A tryptophan in a loop, with acidic residues close by, marks this site on a bacterial Rieske 2Fe-2S domain-containing protein. The binder is a helical miniprotein of 90 residues. All structures and binding changes here are computed predictions, not laboratory measurements.

Target sequence: MAYRRVCSMDDLWQGEMDLFEVEGRKILLLHTSKGEIRACDPRCPHQEFQLIDGDFDGETLICSAHHWEFDVASGASVNPTGDALKVFSVKIEGDDIQVNMEDLKH

Starting binder: MRRVIELYERLVRLYENGEIGEEFFETVDELLEELRKEMSRRGKGKHFFRLERAVNKHVELFRQVTAPEMKRRVAKAIVMKFQYTINNLQ

Co-folded model of the target and the binder:
């Protein structure tokens, strides 16, 4: 399996996050303050709350339940330290945001 | 767009002057309303929903934090969210 198109760059402006679906699977996309696109499992690794209900300031994603903070660029849990975001590989070709389907199998 | 830019410039001036009170948040509300109209007209309603949700969460966070430096950081985040949106409309 290879990369599949999820959406265009215009579908997710800098500073935004939202849920997208690719081949029946939901993913969370985030467009960082530095202009990078990140993809991850939409469930917080801490107790699987929905990350879309949290807060994203362009660099840090805060889960709504217990306010765990994640560095979106790295996926790391930074406050407290703990399980990282389950990240998926992203590729940008032209205007297309693509995700590696091998990462979505789990 | 003229009204949106005028409101955004007012919001920036209030932030830069440290005037993060009633007028600042009234300006936030006016800016959200004008952007709702402008973005709906352009078919960008999903982007407006994301903006409104994020701004409202930061307004609530501003009310919850007590340290002046944290209040200033939250207010800056609000200004930056409008900046990103306006940049994408121009």
């Amino acid at each position: 399996m290879a990369y599949r198109r999820v959406c265009s760059m215009d579908d997710l402006w800098q500073g935004e996050m939202d849920l997208f679906e690719v081949e029946g699977r939901k993913i969370l996309l985030l467009h960082t303050s530095k202009g990078e696109i990140r993809a991850c499992d939409p469930r917080c690794p801490h107790q699987e709350f929905q990350l879309i209900d949290g807060d994203f300031d362009g660099e840090t994603l805060i889960c709504s339940a217990h306010h765990w903070e994640f560095d979106v660029a790295s996926g790391a849990s930074v406050n407290p330290t703990g399980d990282a975001l389950k990240v998926f590989s992203v590729k940008i070709e032209g205007d297309d945001i693509q995700v590696n389907m091998e990462d979505l199998k789990h | 767009m003229r009204r949106v830019i005028e409101l955004y410039e007012r919001l920036v001036r209030l932030y830069e002057n440290g005037e993060i009170g009633e007028e600042f948040f009234e300006t936030v509300d006016e800016l959200l309303e004008e952007l709702r109209k402008e973005m709906s007209r352009r078919g960008k309603g999903k982007h407006f929903f994301r903006l409104e949700r994020a701004v409202n969460k930061h307004v609530e966070l501003f009310r919850q934090v007590t340290a002046p430096e944290m209040k200033r950081r939250v207010a800056k985040a609000i200004v930056m969210k409008f900046q990103y949106t306006i940049n994408n409309l121009q």

Each candidate is made from, and compared with, the best binder so far, called the template.

## Position 88

What does serine in place of Asn88, in the binder's fourth helix, do? It is predicted to strengthen binding, and the candidate becomes the template. Both side chains rest against the target's Trp13, so the contacts leave the gain unexplained.

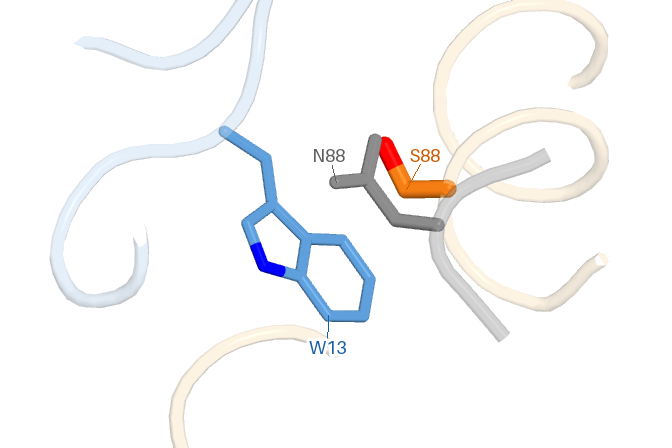
Serine in place of Asn88 beside Trp13, with the old side chain gray, the new one orange and target residues blue. Throughout, dashed lines are the polar contacts of just the one model drawn; the text follows the consensus of the predictions, so the two can differ.

## Position 85

How about alanine in place of Thr85, one turn earlier? Predicted binding holds steady, and the template stays. Either residue only grazes the target's Trp13, so there is probably little to lose.

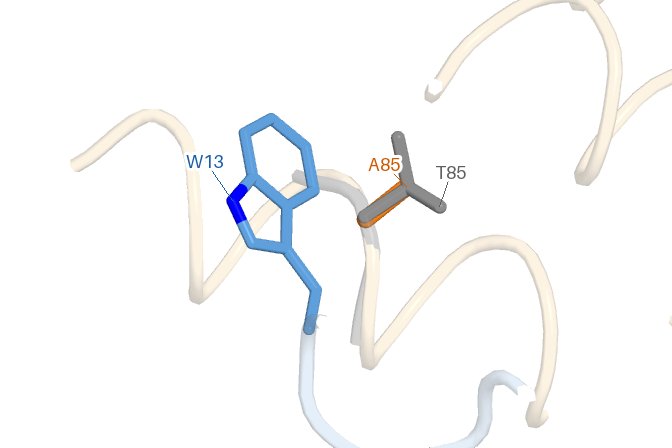
Alanine in place of Thr85, with the target's Trp13.

## Positions 39, 53, 77 and 89

What follows from arginine in place of Met39, valine in place of Arg53, proline in place of Ala77 and glutamate in place of Leu89? The candidate is expected to be a far weaker binder and is dropped. Position 39 loses the target's Trp13, position 53 loses its Ile52, and position 77 draws back from its Asp57. Glu89 brings a charge against Trp13, and proline may strain the helix, but no single mutation can be blamed.

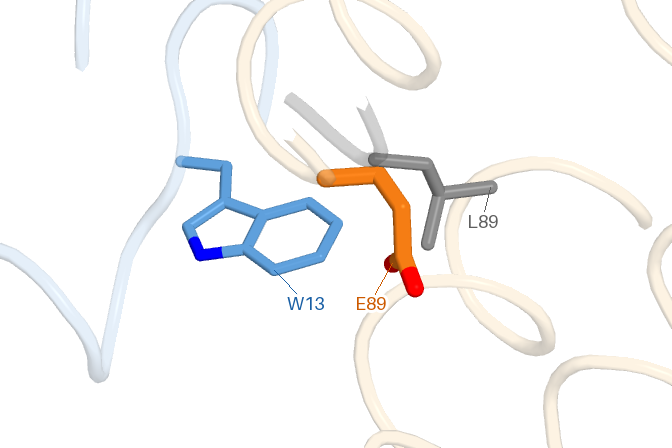
Glutamate in place of Leu89, with the target's Trp13.

## Position 58

What happens with phenylalanine in place of His58, in the third helix? It is predicted to stabilize the complex and enters the template. Histidine lies against the target's Asp55, whereas phenylalanine also reaches Phe56 and Asp57. The larger, nonpolar ring probably covers more of this loop.

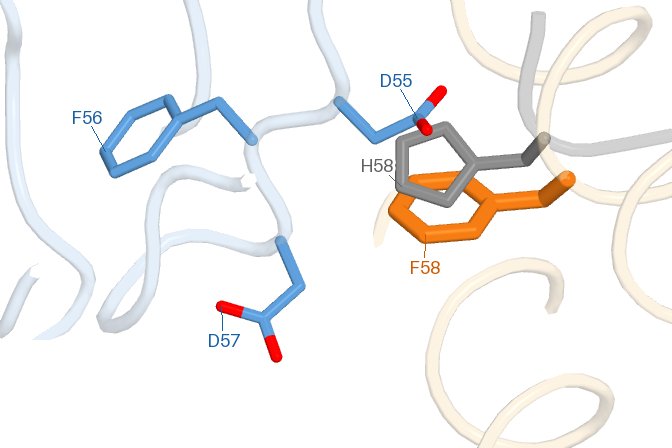
Phenylalanine in place of His58, with the target's Asp55, Phe56 and Asp57.

## Position 50

Does isoleucine in place of Arg50, also in the third helix, matter? Predicted binding is about the same, so arginine stays. Isoleucine gives up salt bridges to the target's Glu16 and Asp18 and a hydrogen bond to its Asp11 backbone, but still packs against Glu16 and Asp18. The binder's Lys46 shifts to bond with Asp18 and the Asp11 backbone, perhaps compensating.

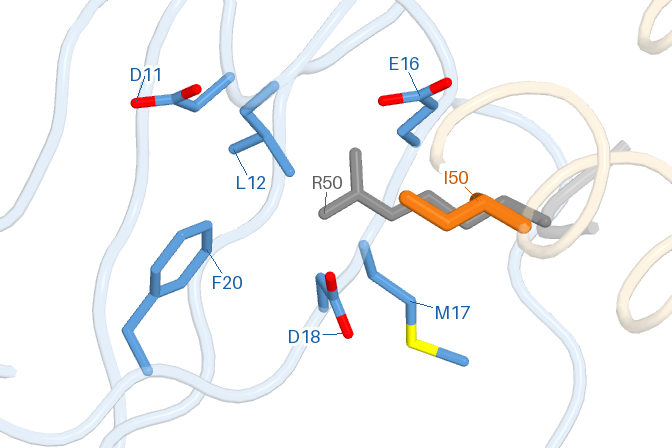
Isoleucine in place of Arg50, with target residues including Asp11, Glu16 and Asp18.

## Position 81

And glutamine in place of Lys81, in the fourth helix? The modelled complex is about as stable, and the template stands. Lysine hydrogen-bonds to the target's backbone at Gly15 and Phe56, and glutamine keeps the Phe56 bond. A neutral donor seems sufficient.

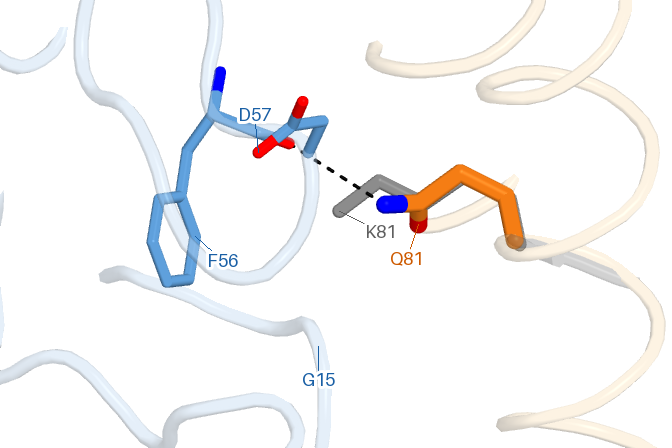
Glutamine in place of Lys81, with the target's Gly15, Phe56 and Asp57.

## Position 89

What does lysine in place of Leu89, near the binder's end, do? It is predicted to weaken binding and is discarded. Lysine still meets the target's Trp13, but a flexible, charged side chain probably covers the indole ring less well than leucine. The binder's Lys57 also loses its packing against the target's Gly54.

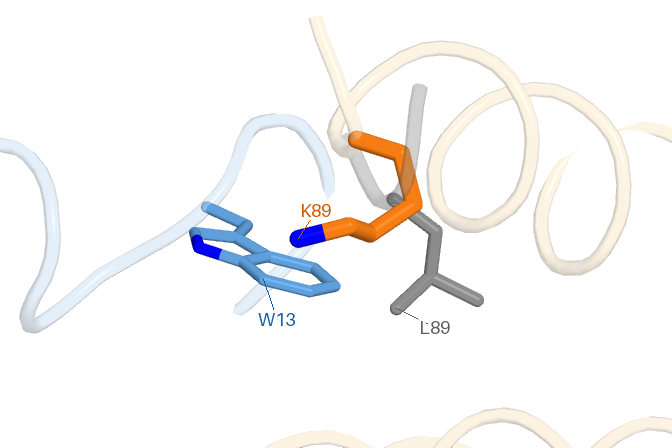
Lysine in place of Leu89, with the target's Trp13.

## Position 88 again

What about arginine in place of Ser88? Expected binding is essentially unchanged, and serine remains. Arginine keeps contact with the target's Trp13 and adds a salt bridge to its Asp10. Such pairs can be worth little when water competes for both charges.

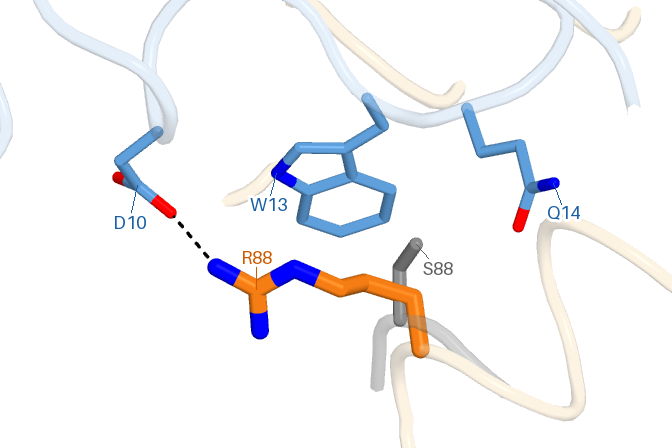
Arginine in place of Ser88, with the target's Asp10, Trp13 and Gln14.

## Positions 50, 77, 81 and 88

How does the binder fare with isoleucine in place of Arg50, glycine in place of Ala77, glutamine in place of Lys81 and glutamine in place of Ser88? Together they are predicted to strengthen binding, and all four join the template.

Ile50 sheds arginine's salt bridges, while the binder's Arg53 now pairs with the target's Asp18 and hydrogen-bonds to its Met17 backbone. Gly77, Gln81 and Gln88 keep much the same contacts as their predecessors. Ile50 and Gln81 each make no clear difference alone, and the other mutations are not isolated, so the credit belongs to the set.

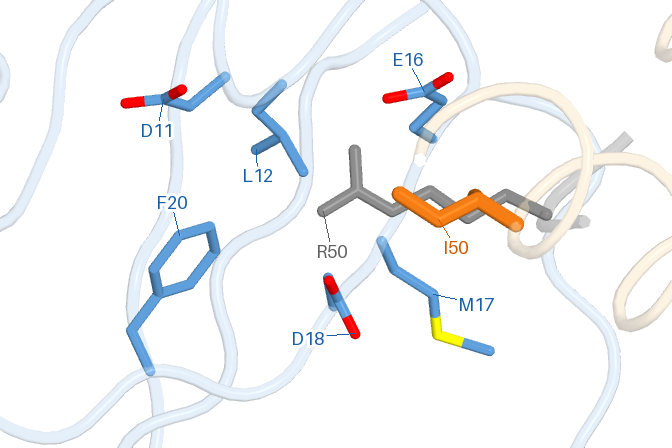
Isoleucine in place of Arg50, with target residues including Glu16, Met17 and Asp18.

## Position 44

What comes of tyrosine in place of Lys44, early in the third helix? Predicted binding hardly moves, so lysine is kept. Tyrosine still packs against the target's Trp13 but loses the salt bridge to Asp10, which again appears to be worth little.

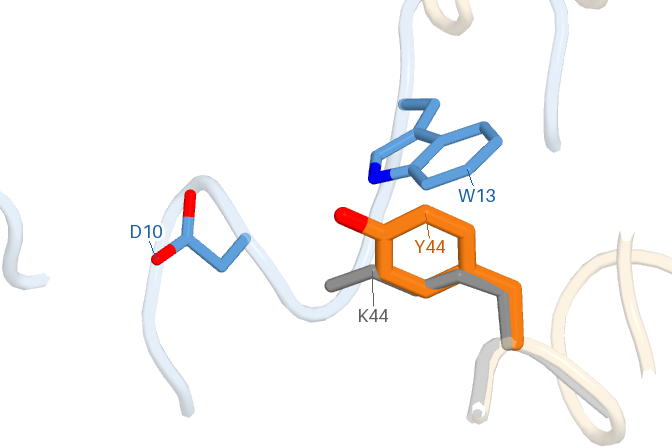
Tyrosine in place of Lys44, with the target's Asp10 and Trp13.

## Positions 47, 50, 53 and 58

What if the third helix carries threonine in place of His47, phenylalanine in place of Ile50, glutamate in place of Arg53 and histidine in place of Phe58? This is predicted to destabilize the complex greatly, and the template stands. Thr47 loses histidine's hydrogen bonds, while Phe50 packs much as isoleucine does. Glu53 loses steady contact, plausibly repelled by the target's Asp18. His58 hydrogen-bonds to the target's Asp55 but no longer covers Phe56 and Asp57. Several losses may add up.

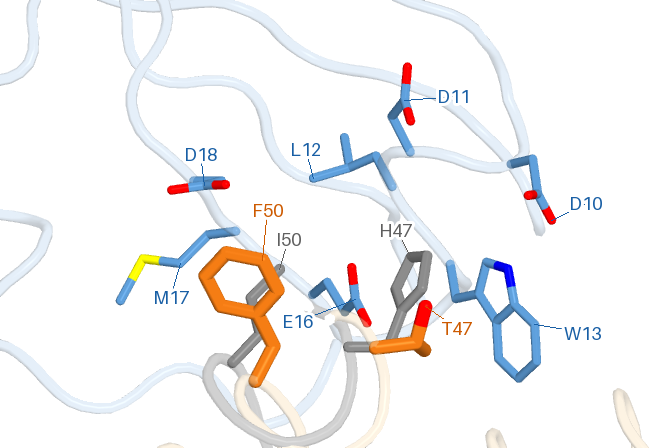
Threonine in place of His47 and phenylalanine in place of Ile50, with target residues including Trp13, Glu16 and Asp18.

## Back to position 88

Does lysine in place of Gln88 change anything? The candidate is expected to bind about equally well, and glutamine stays. Both lie against the target's Trp13, and this position seems indifferent to a positive charge.

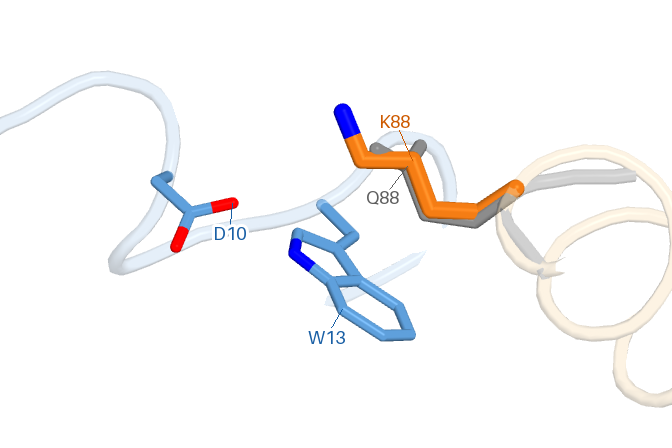
Lysine in place of Gln88, with the target's Asp10 and Trp13.

## Position 84

What about phenylalanine in place of Tyr84, in the fourth helix? Predicted binding stays level, and tyrosine is retained. The hydrogen bond to the target's Asp57 backbone disappears, but the ring still packs against its Gln14, Gly15, Ser33 and Gly58. The hydroxyl therefore seems dispensable.

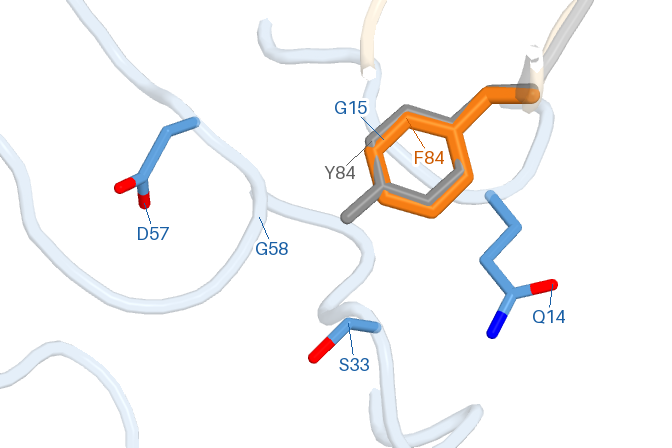
Phenylalanine in place of Tyr84, with the target's Gln14, Gly15, Ser33, Asp57 and Gly58.

## Position 89 again

How does phenylalanine in place of Leu89 fare? Modelled stability is much the same, so leucine remains. Both pack against the target's Trp13, suggesting that either nonpolar shape serves.

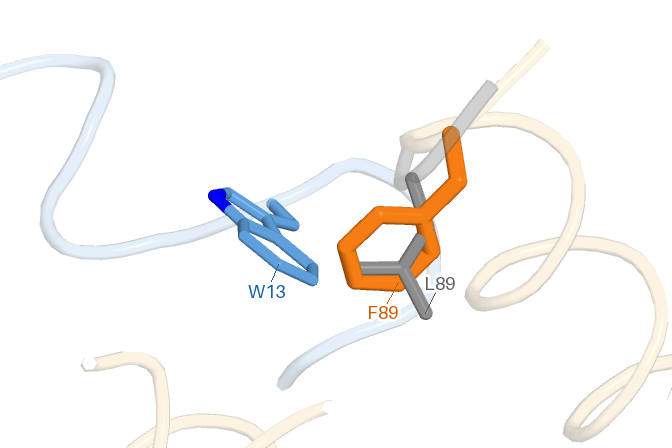
Phenylalanine in place of Leu89, with the target's Trp13.

## Position 61

And phenylalanine in place of Leu61, in the third helix? It leaves predicted binding about where it is and is not adopted. The ring keeps leucine's contacts with the target's Asp55 and His67 and adds Ile62, while the binder's Lys57 gains a salt bridge to the target's Asp53. Added contacts do not guarantee a gain.

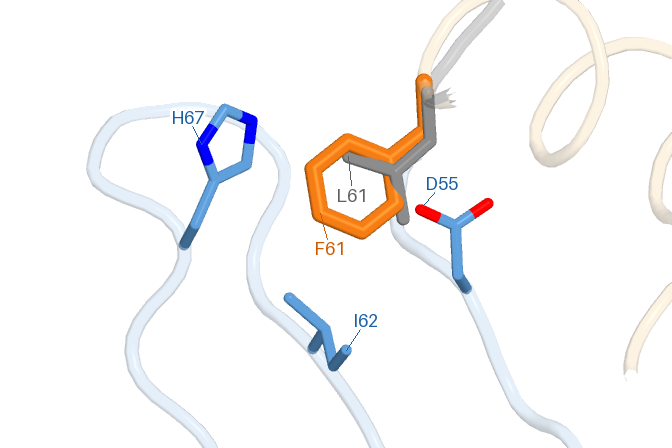
Phenylalanine in place of Leu61, with the target's Asp55, Ile62 and His67.

## Positions 46, 57, 61 and 84

What results from tyrosine in place of Lys46, arginine in place of Lys57, aspartate in place of Leu61 and arginine in place of Tyr84? They are predicted to weaken binding sharply, and none is kept. New polar bonds form, including a salt bridge from Arg57 to the target's Asp55. However, Asp61 puts a like charge beside that same aspartate, and Arg84 loses the ring's packing against the target's Gln14, Ser33 and Gly58. Either could be costly, though neither is isolated.

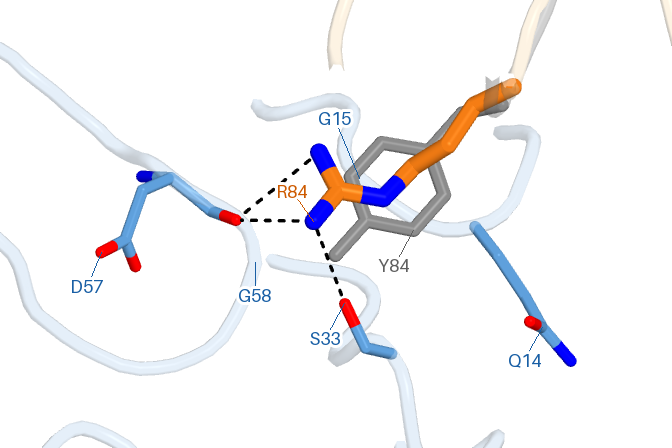
Arginine in place of Tyr84, with the target's Gln14, Gly15, Ser33, Asp57 and Gly58.

## Position 47

What does valine in place of His47 do alone? It makes for a far weaker binder in the prediction, so histidine stays. Histidine hydrogen-bonds to the target's Trp13, Glu16 and Asp10 backbone, and packs against Asp11. Valine, like threonine earlier, keeps only packing against Trp13. Histidine's reach and polar ring probably anchor this part of the interface.

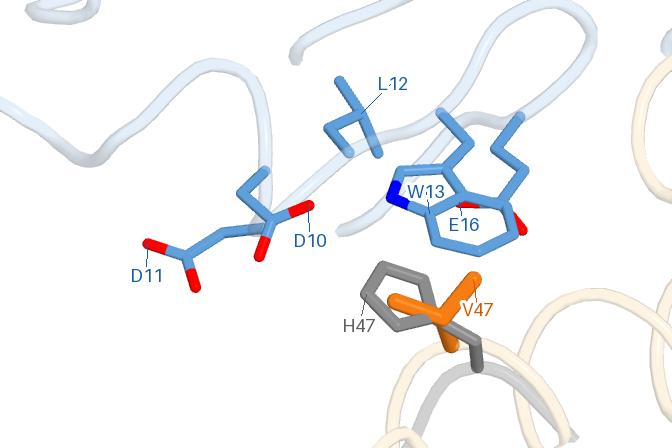
Valine in place of His47, with target residues including Asp10, Asp11, Trp13 and Glu16.

## Positions 53, 73, 88 and 89

What happens with methionine in place of Arg53, tryptophan in place of Arg73, leucine in place of Gln88 and tyrosine in place of Leu89? The set is predicted to destabilize the complex severely and is rejected. The candidate has no reliable placement on the target, so its contacts cannot be read. Losing the arginines' salt bridges to the target's Asp18 and Glu69 may contribute.

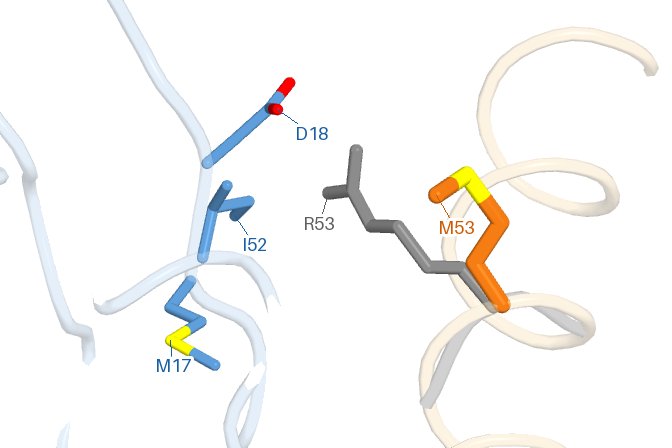
Methionine in place of Arg53, laid onto the template's pose, with the target's Met17, Asp18 and Ile52.

## What the predictions favor

The best design carries Ile50, Phe58, Gly77, Gln81 and Gln88. Its interface is confidently modelled, and it is expected to be a far stronger binder than the starting one.

Final binder: MRRVIELYERLVRLYENGEIGEEFFETVDELLEELRKEMSRRGKGKHFFILERAVNKFVELFRQVTAPEMKRRVAKGIVMQFQYTINQLQ

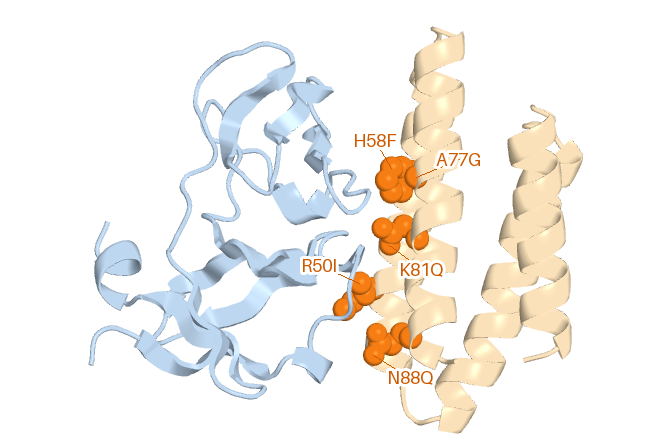
The final complex, with the target pale blue, the binder pale orange and side chains that differ from the start as orange spheres.

The predictions favor histidine at binder position 47, bonding around the target's Trp13 and Glu16, and phenylalanine at 58, covering its Asp55 to Asp57. They prefer leucine or phenylalanine at 89 against Trp13, and accept either tyrosine or phenylalanine at 84, a nonpolar residue at 61 and a hydrogen-bond donor at 81. Arg53 looks worth keeping, though it is only ever replaced alongside other mutations. Positions 44, 50 and 88 allow some variety.

Avoid short side chains at 47, lysine at 89 and, more tentatively, acids near the target's aspartates. Despite this site's acidity, additional salt bridges bring no dependable predicted gain.